A binder to this site on a Paenibacillus copper chaperone had to cover exposed hydrophobic side chains on a helix while accommodating nearby charges and the polar backbone of a neighbouring strand. All structures and effects on binding came from structure prediction, and are presumably reasonable guesses rather than measurements.

Target sequence: MNDIKVSVGNLCACKEAAIRNAFAGRGALAAINVQEGMIYISYDSRLIYFVEMLEMIEEQGCSVKKLIK

Starting nanobody: QVQLVESGGGLVQAGGSLTLSCVASGRTDDILLMGWFRQAPGKEREFVAAILIIDGLTNYADSVKGRFTISRDDAKNTVYLQMNSLKPEETAVYYCAAYDSSDGDYSPPNQWYWGQGTQVTVSS

Co-folded model of the target and the binder:
Amino acid sequence: MNDIKVSVGNLCACKEAAIRNAFAGRGALAAINVQEGMIYISYDSRLIYFVEMLEMIEEQGCSVKKLIK
Amino acid sequence: QVQLVESGGGLVQAGGSLTLSCVASGRTDDILLMGWFRQAPGKEREFVAAILIIDGLTNYADSVKGRFTISRDDAKNTVYLQMNSLKPEETAVYYCAAYDSSDGDYSPPNQWYWGQGTQVTVSS
Repeated sequence: MNDIKVSVGNLCACKEAAIRNAFAGRGALAAINVQEGMIYISYDSRLIYFVEMLEMIEEQGCSVKKLIK
Repeated sequence: QVQLVESGGGLVQAGGSLTLSCVASGRTDDILLMGWFRQAPGKEREFVAAILIIDGLTNYADSVKGRFTISRDDAKNTVYLQMNSLKPEETAVYYCAAYDSSDGDYSPPNQWYWGQGTQVTVSS
């Protein structure tokens, strides 16, 4: 299991459930902090690729700003 | 804006090896990820390998795990794809890609940049 922190623009409470569910469908846990603009992801690299994480976030209308370890 | 230039493609026998290189130039400070995709004739472009810029963590498509290795030389803004034990079905145009985040106040959309591609042909 790996952990990554994603700084995200245009994040709102209205998007939390969709983001969480998208990651859960790939066996990943996404904890969203709207006030910080952060998504904390615990994932298995066998189950999800980085490009898929980026796509999932962008499909919700968010912009990925930084990836933080 | 970012420019990507691939090199190292060519013809190789099945079971052989080939190393692709991709040099990034331009505004590279906000690149989050670099990687390789490939597109065979009549097929959709598919993911091959990626490397995160911040810590060098790598992902591979299942079809290439154990045979391909992505690596990066930070000093040269260069990403490599070492391809071993090549199979004829891996014949494709290989594209280098970079995912760039906007750092401006107006937040233009994050953008994928693509090289023009390099042909890899694996003969049986």

Residues were numbered sequentially along each chain, not by an antibody scheme. Initially, the binder's CDR1, CDR2 and framework surrounded target Tyr49, Phe50 and Val51, while CDR3 reached target Leu54, Glu58, Val64 and Lys65. Each mutant was made from, and compared with, the best design so far, termed the parent.

## Mutant 1: position 59

Asparagine 59 to glutamate altered a CDR2 residue that lay against target Tyr49 and Phe50 and hydrogen-bonded to the Phe50 backbone. The model predicted impaired binding. No reliable pose emerged. Glutamate's side chain cannot donate a hydrogen bond, which may have cost the backbone link.

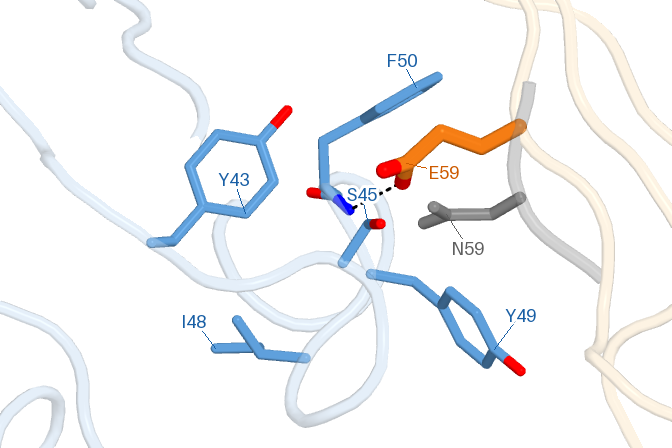
Asparagine 59 (gray) to glutamate (orange), with target Tyr43, Ser45, Ile48, Tyr49 and Phe50 in blue. Only one of the repeated predictions is pictured each time, with dashes for its possible hydrogen bonds; a bond that most other predictions lack is treated as absent in the text.

## Mutant 2: position 99

Tyrosine 99 to aspartate replaced a CDR3 ring that touched target Leu54 and hydrogen-bonded to Glu58. This was probably a worse binder, according to the prediction. Its placement was uncertain; aspartate plausibly left the leucine uncovered and repelled the glutamate.

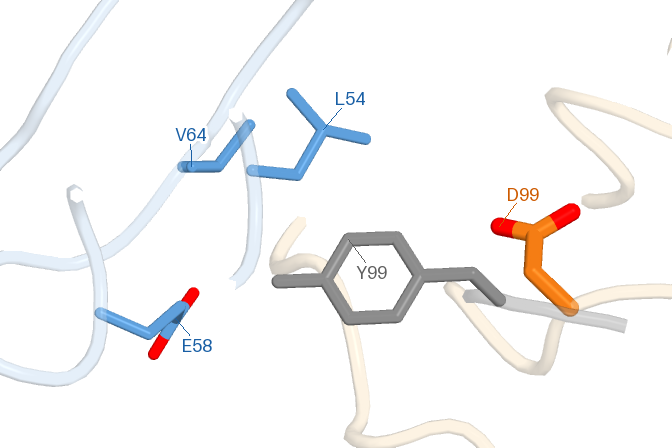
Tyrosine 99 to aspartate, with target Leu54, Glu58 and Val64.

## Mutant 3: position 107

Serine 107 to tyrosine enlarged a CDR3 residue with no persistent target contact. Following the substitution, predicted binding was essentially unaltered, and the parent was kept. The ring likewise found no lasting partner.

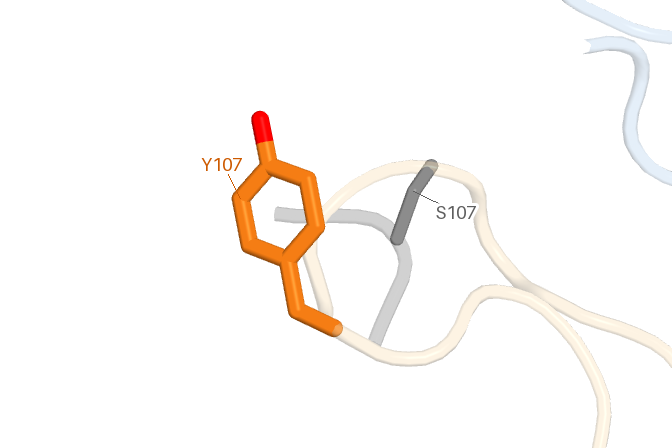
Serine 107 to tyrosine, with the parent superimposed on the new pose.

## Mutant 4: position 33

Leucine 33 to proline changed a CDR1 residue resting on target Phe50. The prediction was a likely poorer binder than the parent. No dependable complex was obtained. Proline restricts the backbone and lacks an amide hydrogen, so it may have distorted the loop besides removing leucine's packing.

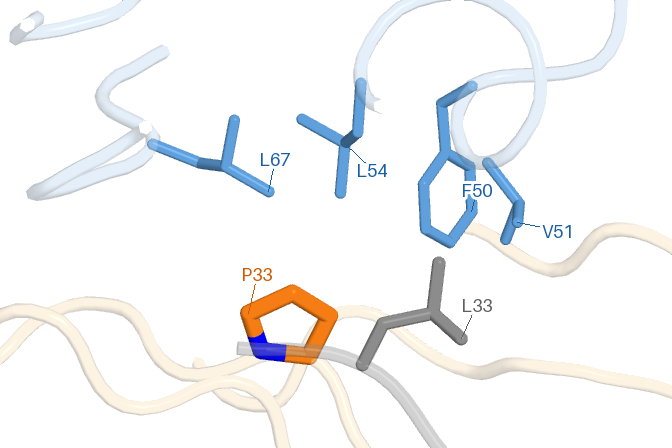
Leucine 33 to proline, with target Phe50, Val51, Leu54 and Leu67.

## Mutant 5: position 33

Leucine 33 to tryptophan put a larger hydrophobic group at the same contact with target Phe50. In the model, this mutant underperformed the parent. It could not be placed reliably, perhaps because the indole was too bulky for the available space.

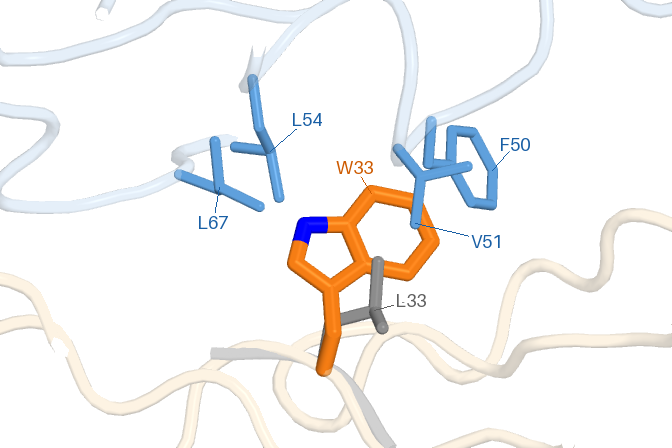
Leucine 33 to tryptophan, overlaid on the parent's pose, with target Phe50, Val51, Leu54 and Leu67.

## Mutant 6: position 33

Leucine 33 to aspartate introduced a charge where leucine had met target Phe50. The computed result was a loss of binding relative to the parent. The pose was unresolved, and burying a carboxylate against this nonpolar patch would probably have been costly.

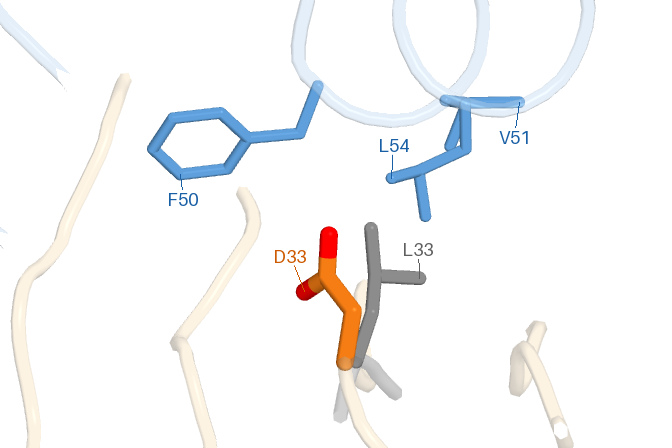
Leucine 33 to aspartate, with target Phe50, Val51 and Leu54.

## Mutant 7: position 112

Tryptophan 112 to phenylalanine shrank a CDR3 ring that covered target Val51. The model indicated roughly unaltered binding, and the substitution was not retained. Phenylalanine kept the contact, while binder Leu32 newly reached target Val64 and Lys65, and binder Leu33 reached target Val51. The smaller ring apparently sufficed.

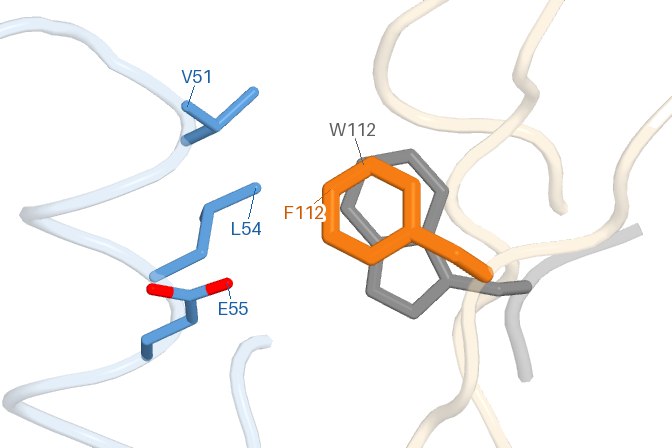
Tryptophan 112 to phenylalanine, with target Val51, Leu54 and Glu55.

## Mutant 8: position 110

Asparagine 110 to alanine trimmed a CDR3 residue hydrogen-bonded to the backbone of target Val64. Modelled as probably a better binder, this mutant became the parent. Ala110 formed a backbone-to-backbone hydrogen bond with that valine and also packed against it, suggesting that a small nonpolar residue fitted the strand better. Binder Ile54 additionally met target Lys69, and binder Asn59 bonded to the backbone of target Ser45.

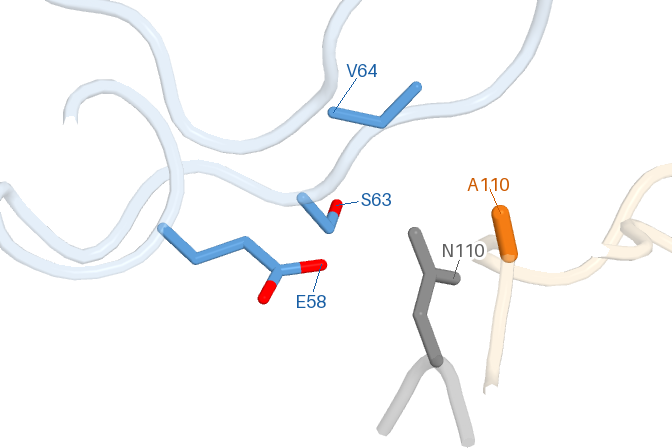
Asparagine 110 to alanine, with target Glu58, Ser63 and Val64.

## Mutant 9: positions 55, 99, 101 and 110

This mutant combined aspartate 55 to tryptophan, tyrosine 99 to leucine, serine 101 to isoleucine and alanine 110 to arginine. In CDR2, Asp55 had formed a salt bridge with target Lys69; the CDR3 residues had hydrogen-bonded to target Glu58, Lys65 and Val64, respectively. Following these substitutions, predicted binding was greatly reduced, with no trustworthy pose. Lost polar pairings and added bulk were plausible causes, but no single change could be blamed.

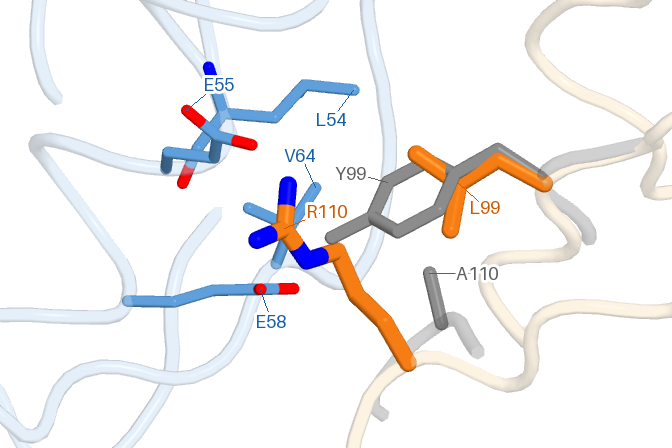
Alanine 110 to arginine and tyrosine 99 to leucine, overlaid on the parent's pose, with target Leu54, Glu55, Glu58 and Val64.

## Mutant 10: position 57

Leucine 57 to valine shortened a CDR2 side chain touching target Asn2 and Phe50. The prediction was a likely better binder than the parent, and valine was carried forward. Both contacts persisted, and binder Asn59 gained a hydrogen bond to the backbone of target Ile48. Less bulk may have let CDR2 settle closer.

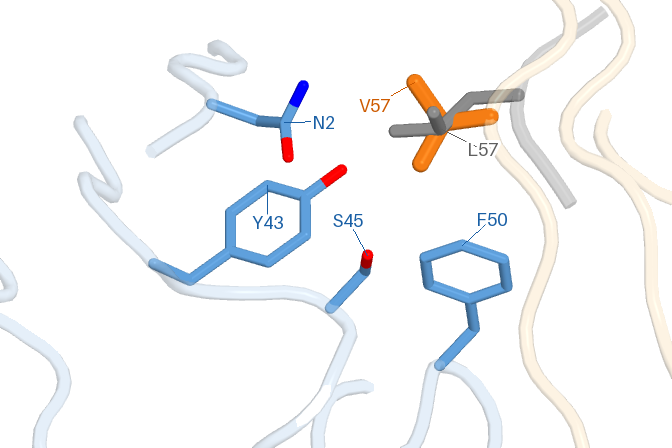
Leucine 57 to valine, with target Asn2, Tyr43, Ser45 and Phe50.

## Mutant 11: positions 32, 101, 107 and 108

Leucine 32 to threonine in CDR1 accompanied serine 101 to asparagine, serine 107 to leucine and proline 108 to leucine in CDR3. Leu32 had contacted target Lys66 and Leu67, both serines had engaged target Lys65, and the proline had grazed target Val64 and Lys65. As modelled, the mutant underperformed the parent.

Thr32 kept only target Leu67, and the new CDR3 residues made marginal contact at most. Binder Tyr106 gained a hydrogen bond to target Lys66, but binder Phe47 and Ala110 lost their packing against target Val51 and Val64, respectively. The losses presumably outweighed the gains.

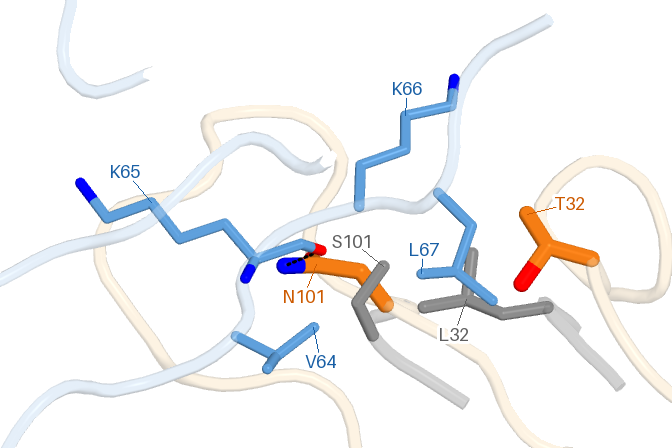
Leucine 32 to threonine and serine 101 to asparagine, with target Val64 through Leu67.

## Mutant 12: position 54

Isoleucine 54 to glutamate placed a charge at a CDR2 position lying against target Ile68 and Lys69. Computed binding showed a loss relative to the parent. Glutamate formed no salt bridge with the lysine and only brushed target Leu67, while binder Asn59 lost its bonds to target Ser45 and Ile48. Nonpolar packing seemed more useful here than a complementary charge.

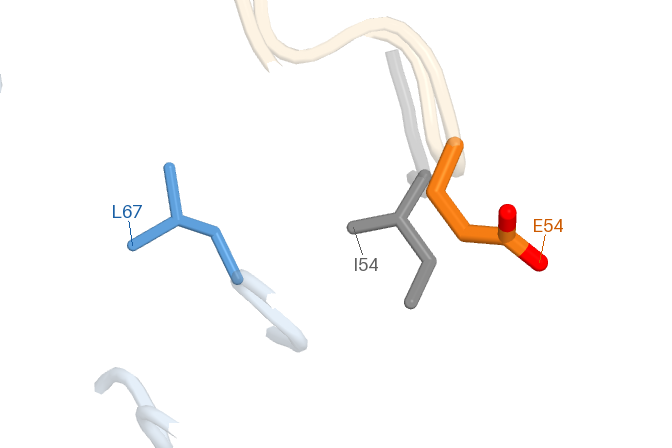
Isoleucine 54 to glutamate, with target Leu67 and the parent superimposed on the new pose.

## Mutant 13: position 33

Leucine 33 to valine shortened a CDR1 residue that, in this parent, only grazed target Leu54. The model predicted severely impaired binding and gave no reliable pose. So slight a contact did not explain the effect. Taken with proline, tryptophan and aspartate, the result suggested a need for leucine's particular shape, possibly to support the binding loops.

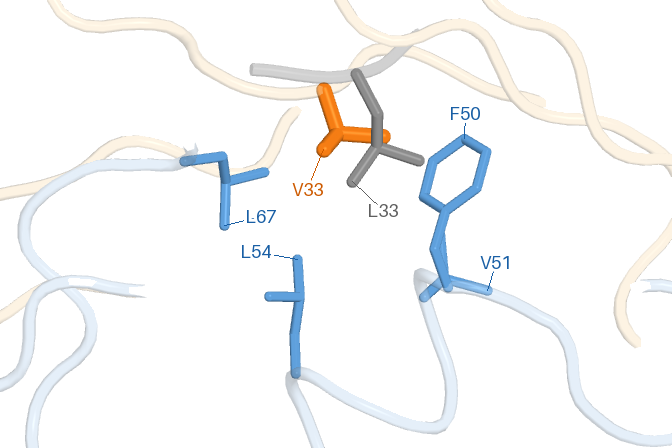
Leucine 33 to valine, with target Phe50, Val51, Leu54 and Leu67.

## Mutant 14: positions 32, 58, 99 and 101

The substitutions were leucine 32 to histidine, threonine 58 to aspartate, tyrosine 99 to phenylalanine and serine 101 to methionine. Leu32 had touched target Lys66 and Leu67, and CDR2 Thr58 had skimmed target Ser45 and Phe50. Binder Tyr99 and Ser101 had hydrogen-bonded to target Glu58 and Lys65, respectively. By prediction, this was probably a far worse binder, and its placement was uncertain. Removing the tyrosine hydroxyl may have contributed, although its effect was not isolated.

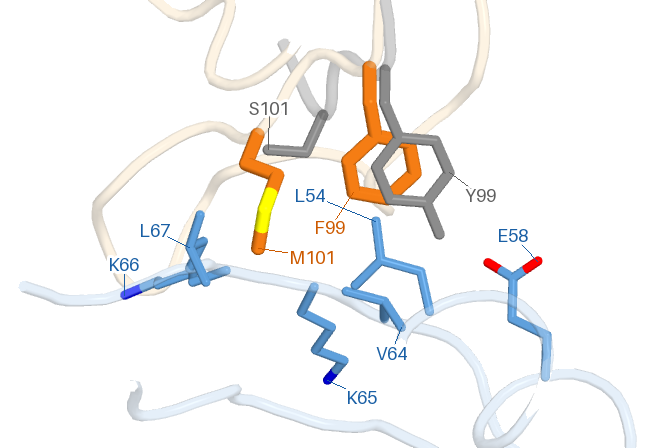
Tyrosine 99 to phenylalanine and serine 101 to methionine, with target Leu54, Glu58 and Val64 through Leu67.

## Mutant 15: positions 29, 57, 101 and 107

Aspartate 29 to glutamate was combined with valine 57 to alanine, serine 101 to alanine and serine 107 to alanine. Asp29, in CDR1, had no stable partner; Val57 had touched target Asn2 and Phe50, and both serines had contacted target Lys65. Following these substitutions, predicted binding was greatly enhanced, and the mutant became the parent.

The pose shifted. Binder Ala57 retained target Phe50, the other new alanines only skimmed the target, and binder Glu29 remained unengaged. Binder Ser102 now hydrogen-bonded to target Ser63 and paired with the Val64 backbone in place of binder Ala110. Binder Asp55 regained its salt bridge with target Lys69, while binder Asn59 released target Ser45 and Ile48. Smaller side chains may have permitted better seating, but none could be credited individually.

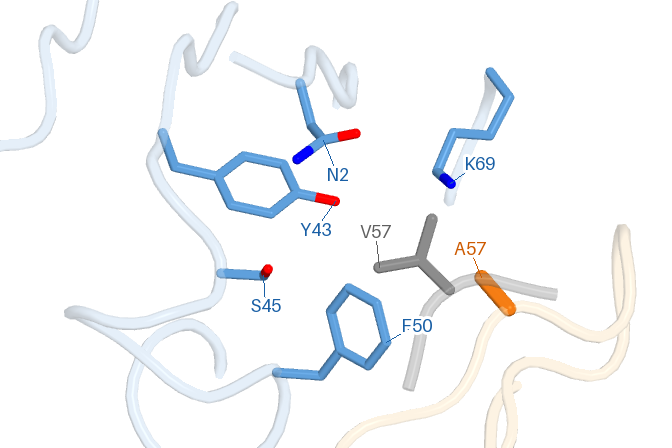
Valine 57 to alanine, with target Asn2, Tyr43, Ser45, Phe50 and Lys69.

## Mutant 16: position 109

Proline 109 to serine changed a CDR3 residue without a lasting target contact. The prediction was a likely poorer binder than the parent. Serine also found no partner. Binder Ala101 gained packing against target Lys65, but binder Ser102 lost its bond to target Ser63. Proline's rigidity may have held the loop in register.

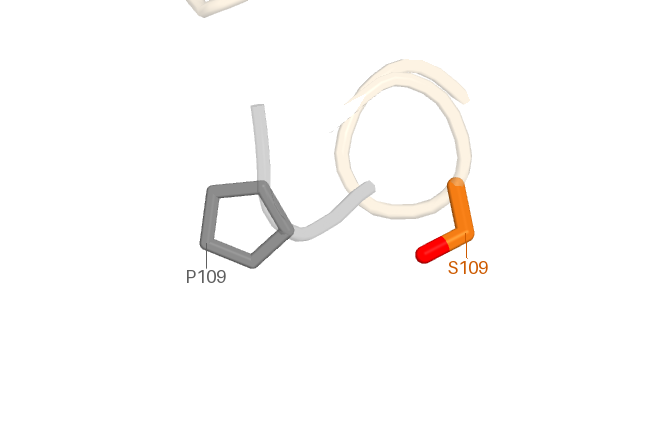
Proline 109 to serine, with the parent superimposed on the new pose.

## Mutant 17: positions 52, 54, 59 and 99

Leucine 52 to glutamine, isoleucine 54 to leucine and asparagine 59 to isoleucine in CDR2 accompanied tyrosine 99 to serine. The CDR2 residues had covered target Tyr49, Phe50 and Ile68, and the tyrosine had contacted target Leu54, Glu58 and Val64. In the model, the mutant greatly underperformed the parent. No credible pose remained, plausibly because packing and hydrogen bonds were removed together from both loops.

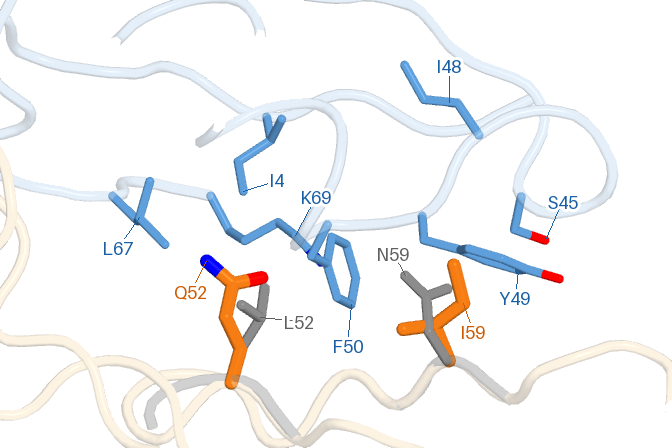
Asparagine 59 to isoleucine and leucine 52 to glutamine, overlaid on the parent's pose, with target Ile4, Tyr49, Phe50 and Leu67.

## Mutant 18: position 34

Methionine 34 to valine altered a CDR1 residue with no consistent target contact. The computed result was a large loss of binding relative to the parent. Valine was equally unengaged. Although binder Ala101 gained contact with target Lys65, binder Phe37 left target Val51 and binder Gln111 lost its bond to the target Val64 backbone. This position usually faces the nanobody core, so altered internal packing may have reshaped the binding surface.

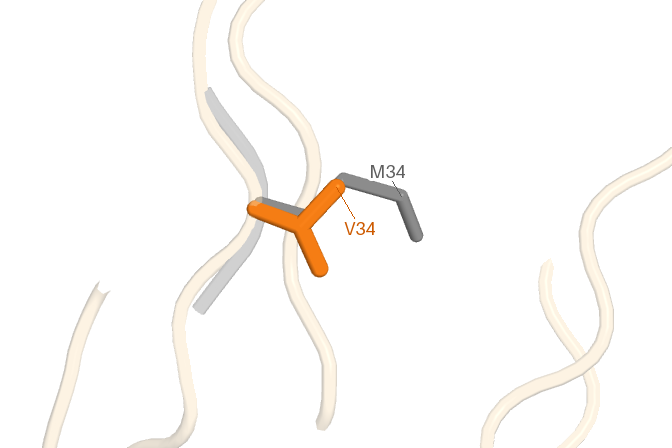
Methionine 34 to valine, with no target residue near enough to be drawn.

## What the predictions favored

The best design overall was mutant 15, predicted to bind far better than the start and with a confidently modelled interface. It differed from the starting nanobody by Glu29 and alanines at 57, 101, 107 and 110.

Final sequence: QVQLVESGGGLVQAGGSLTLSCVASGRTEDILLMGWFRQAPGKEREFVAAILIIDGATNYADSVKGRFTISRDDAKNTVYLQMNSLKPEETAVYYCAAYDASDGDYAPPAQWYWGQGTQVTVSS

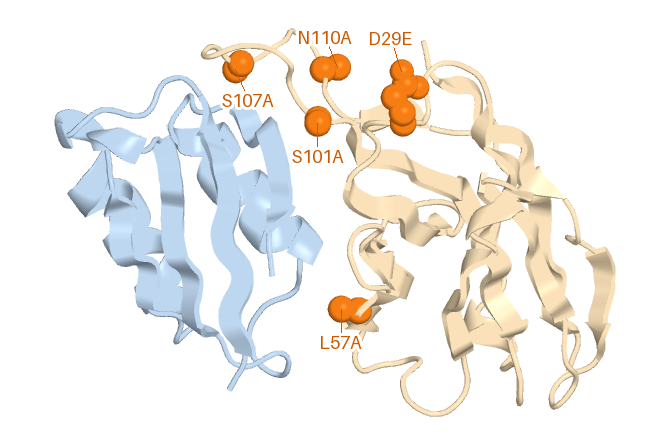
The final complex, with the target pale blue, the binder pale orange and side chains differing from the start as orange spheres.

The predictions favored a closely fitted hydrophobic cover for the target helix: binder Leu33 and Leu52 against target Phe50, and aromatic rings at binder positions 37, 47 and 112 against target Val51. Binder Asn59 and Tyr99 combined packing with hydrogen bonds to the target's Phe50 backbone and Glu58, respectively. Along the strand, nonpolar binder Leu32 and Ile54 covered target Lys66 through Ile68, while acidic binder Asp55 and Asp105 paired with target Lys69 and Lys65. CDR3 Ser102, Gly104 and Gln111 hydrogen-bonded to target Ser63 and Val64.

Small side chains were favored at binder positions 57 and 110 and, as part of a combination, at 101 and 107. The predictions disfavored acidic residues at 33, 54, 59 and 99, every tested replacement of Leu33, and the changes to Met34 and Pro109, which appeared to support the interface without steadily touching the target.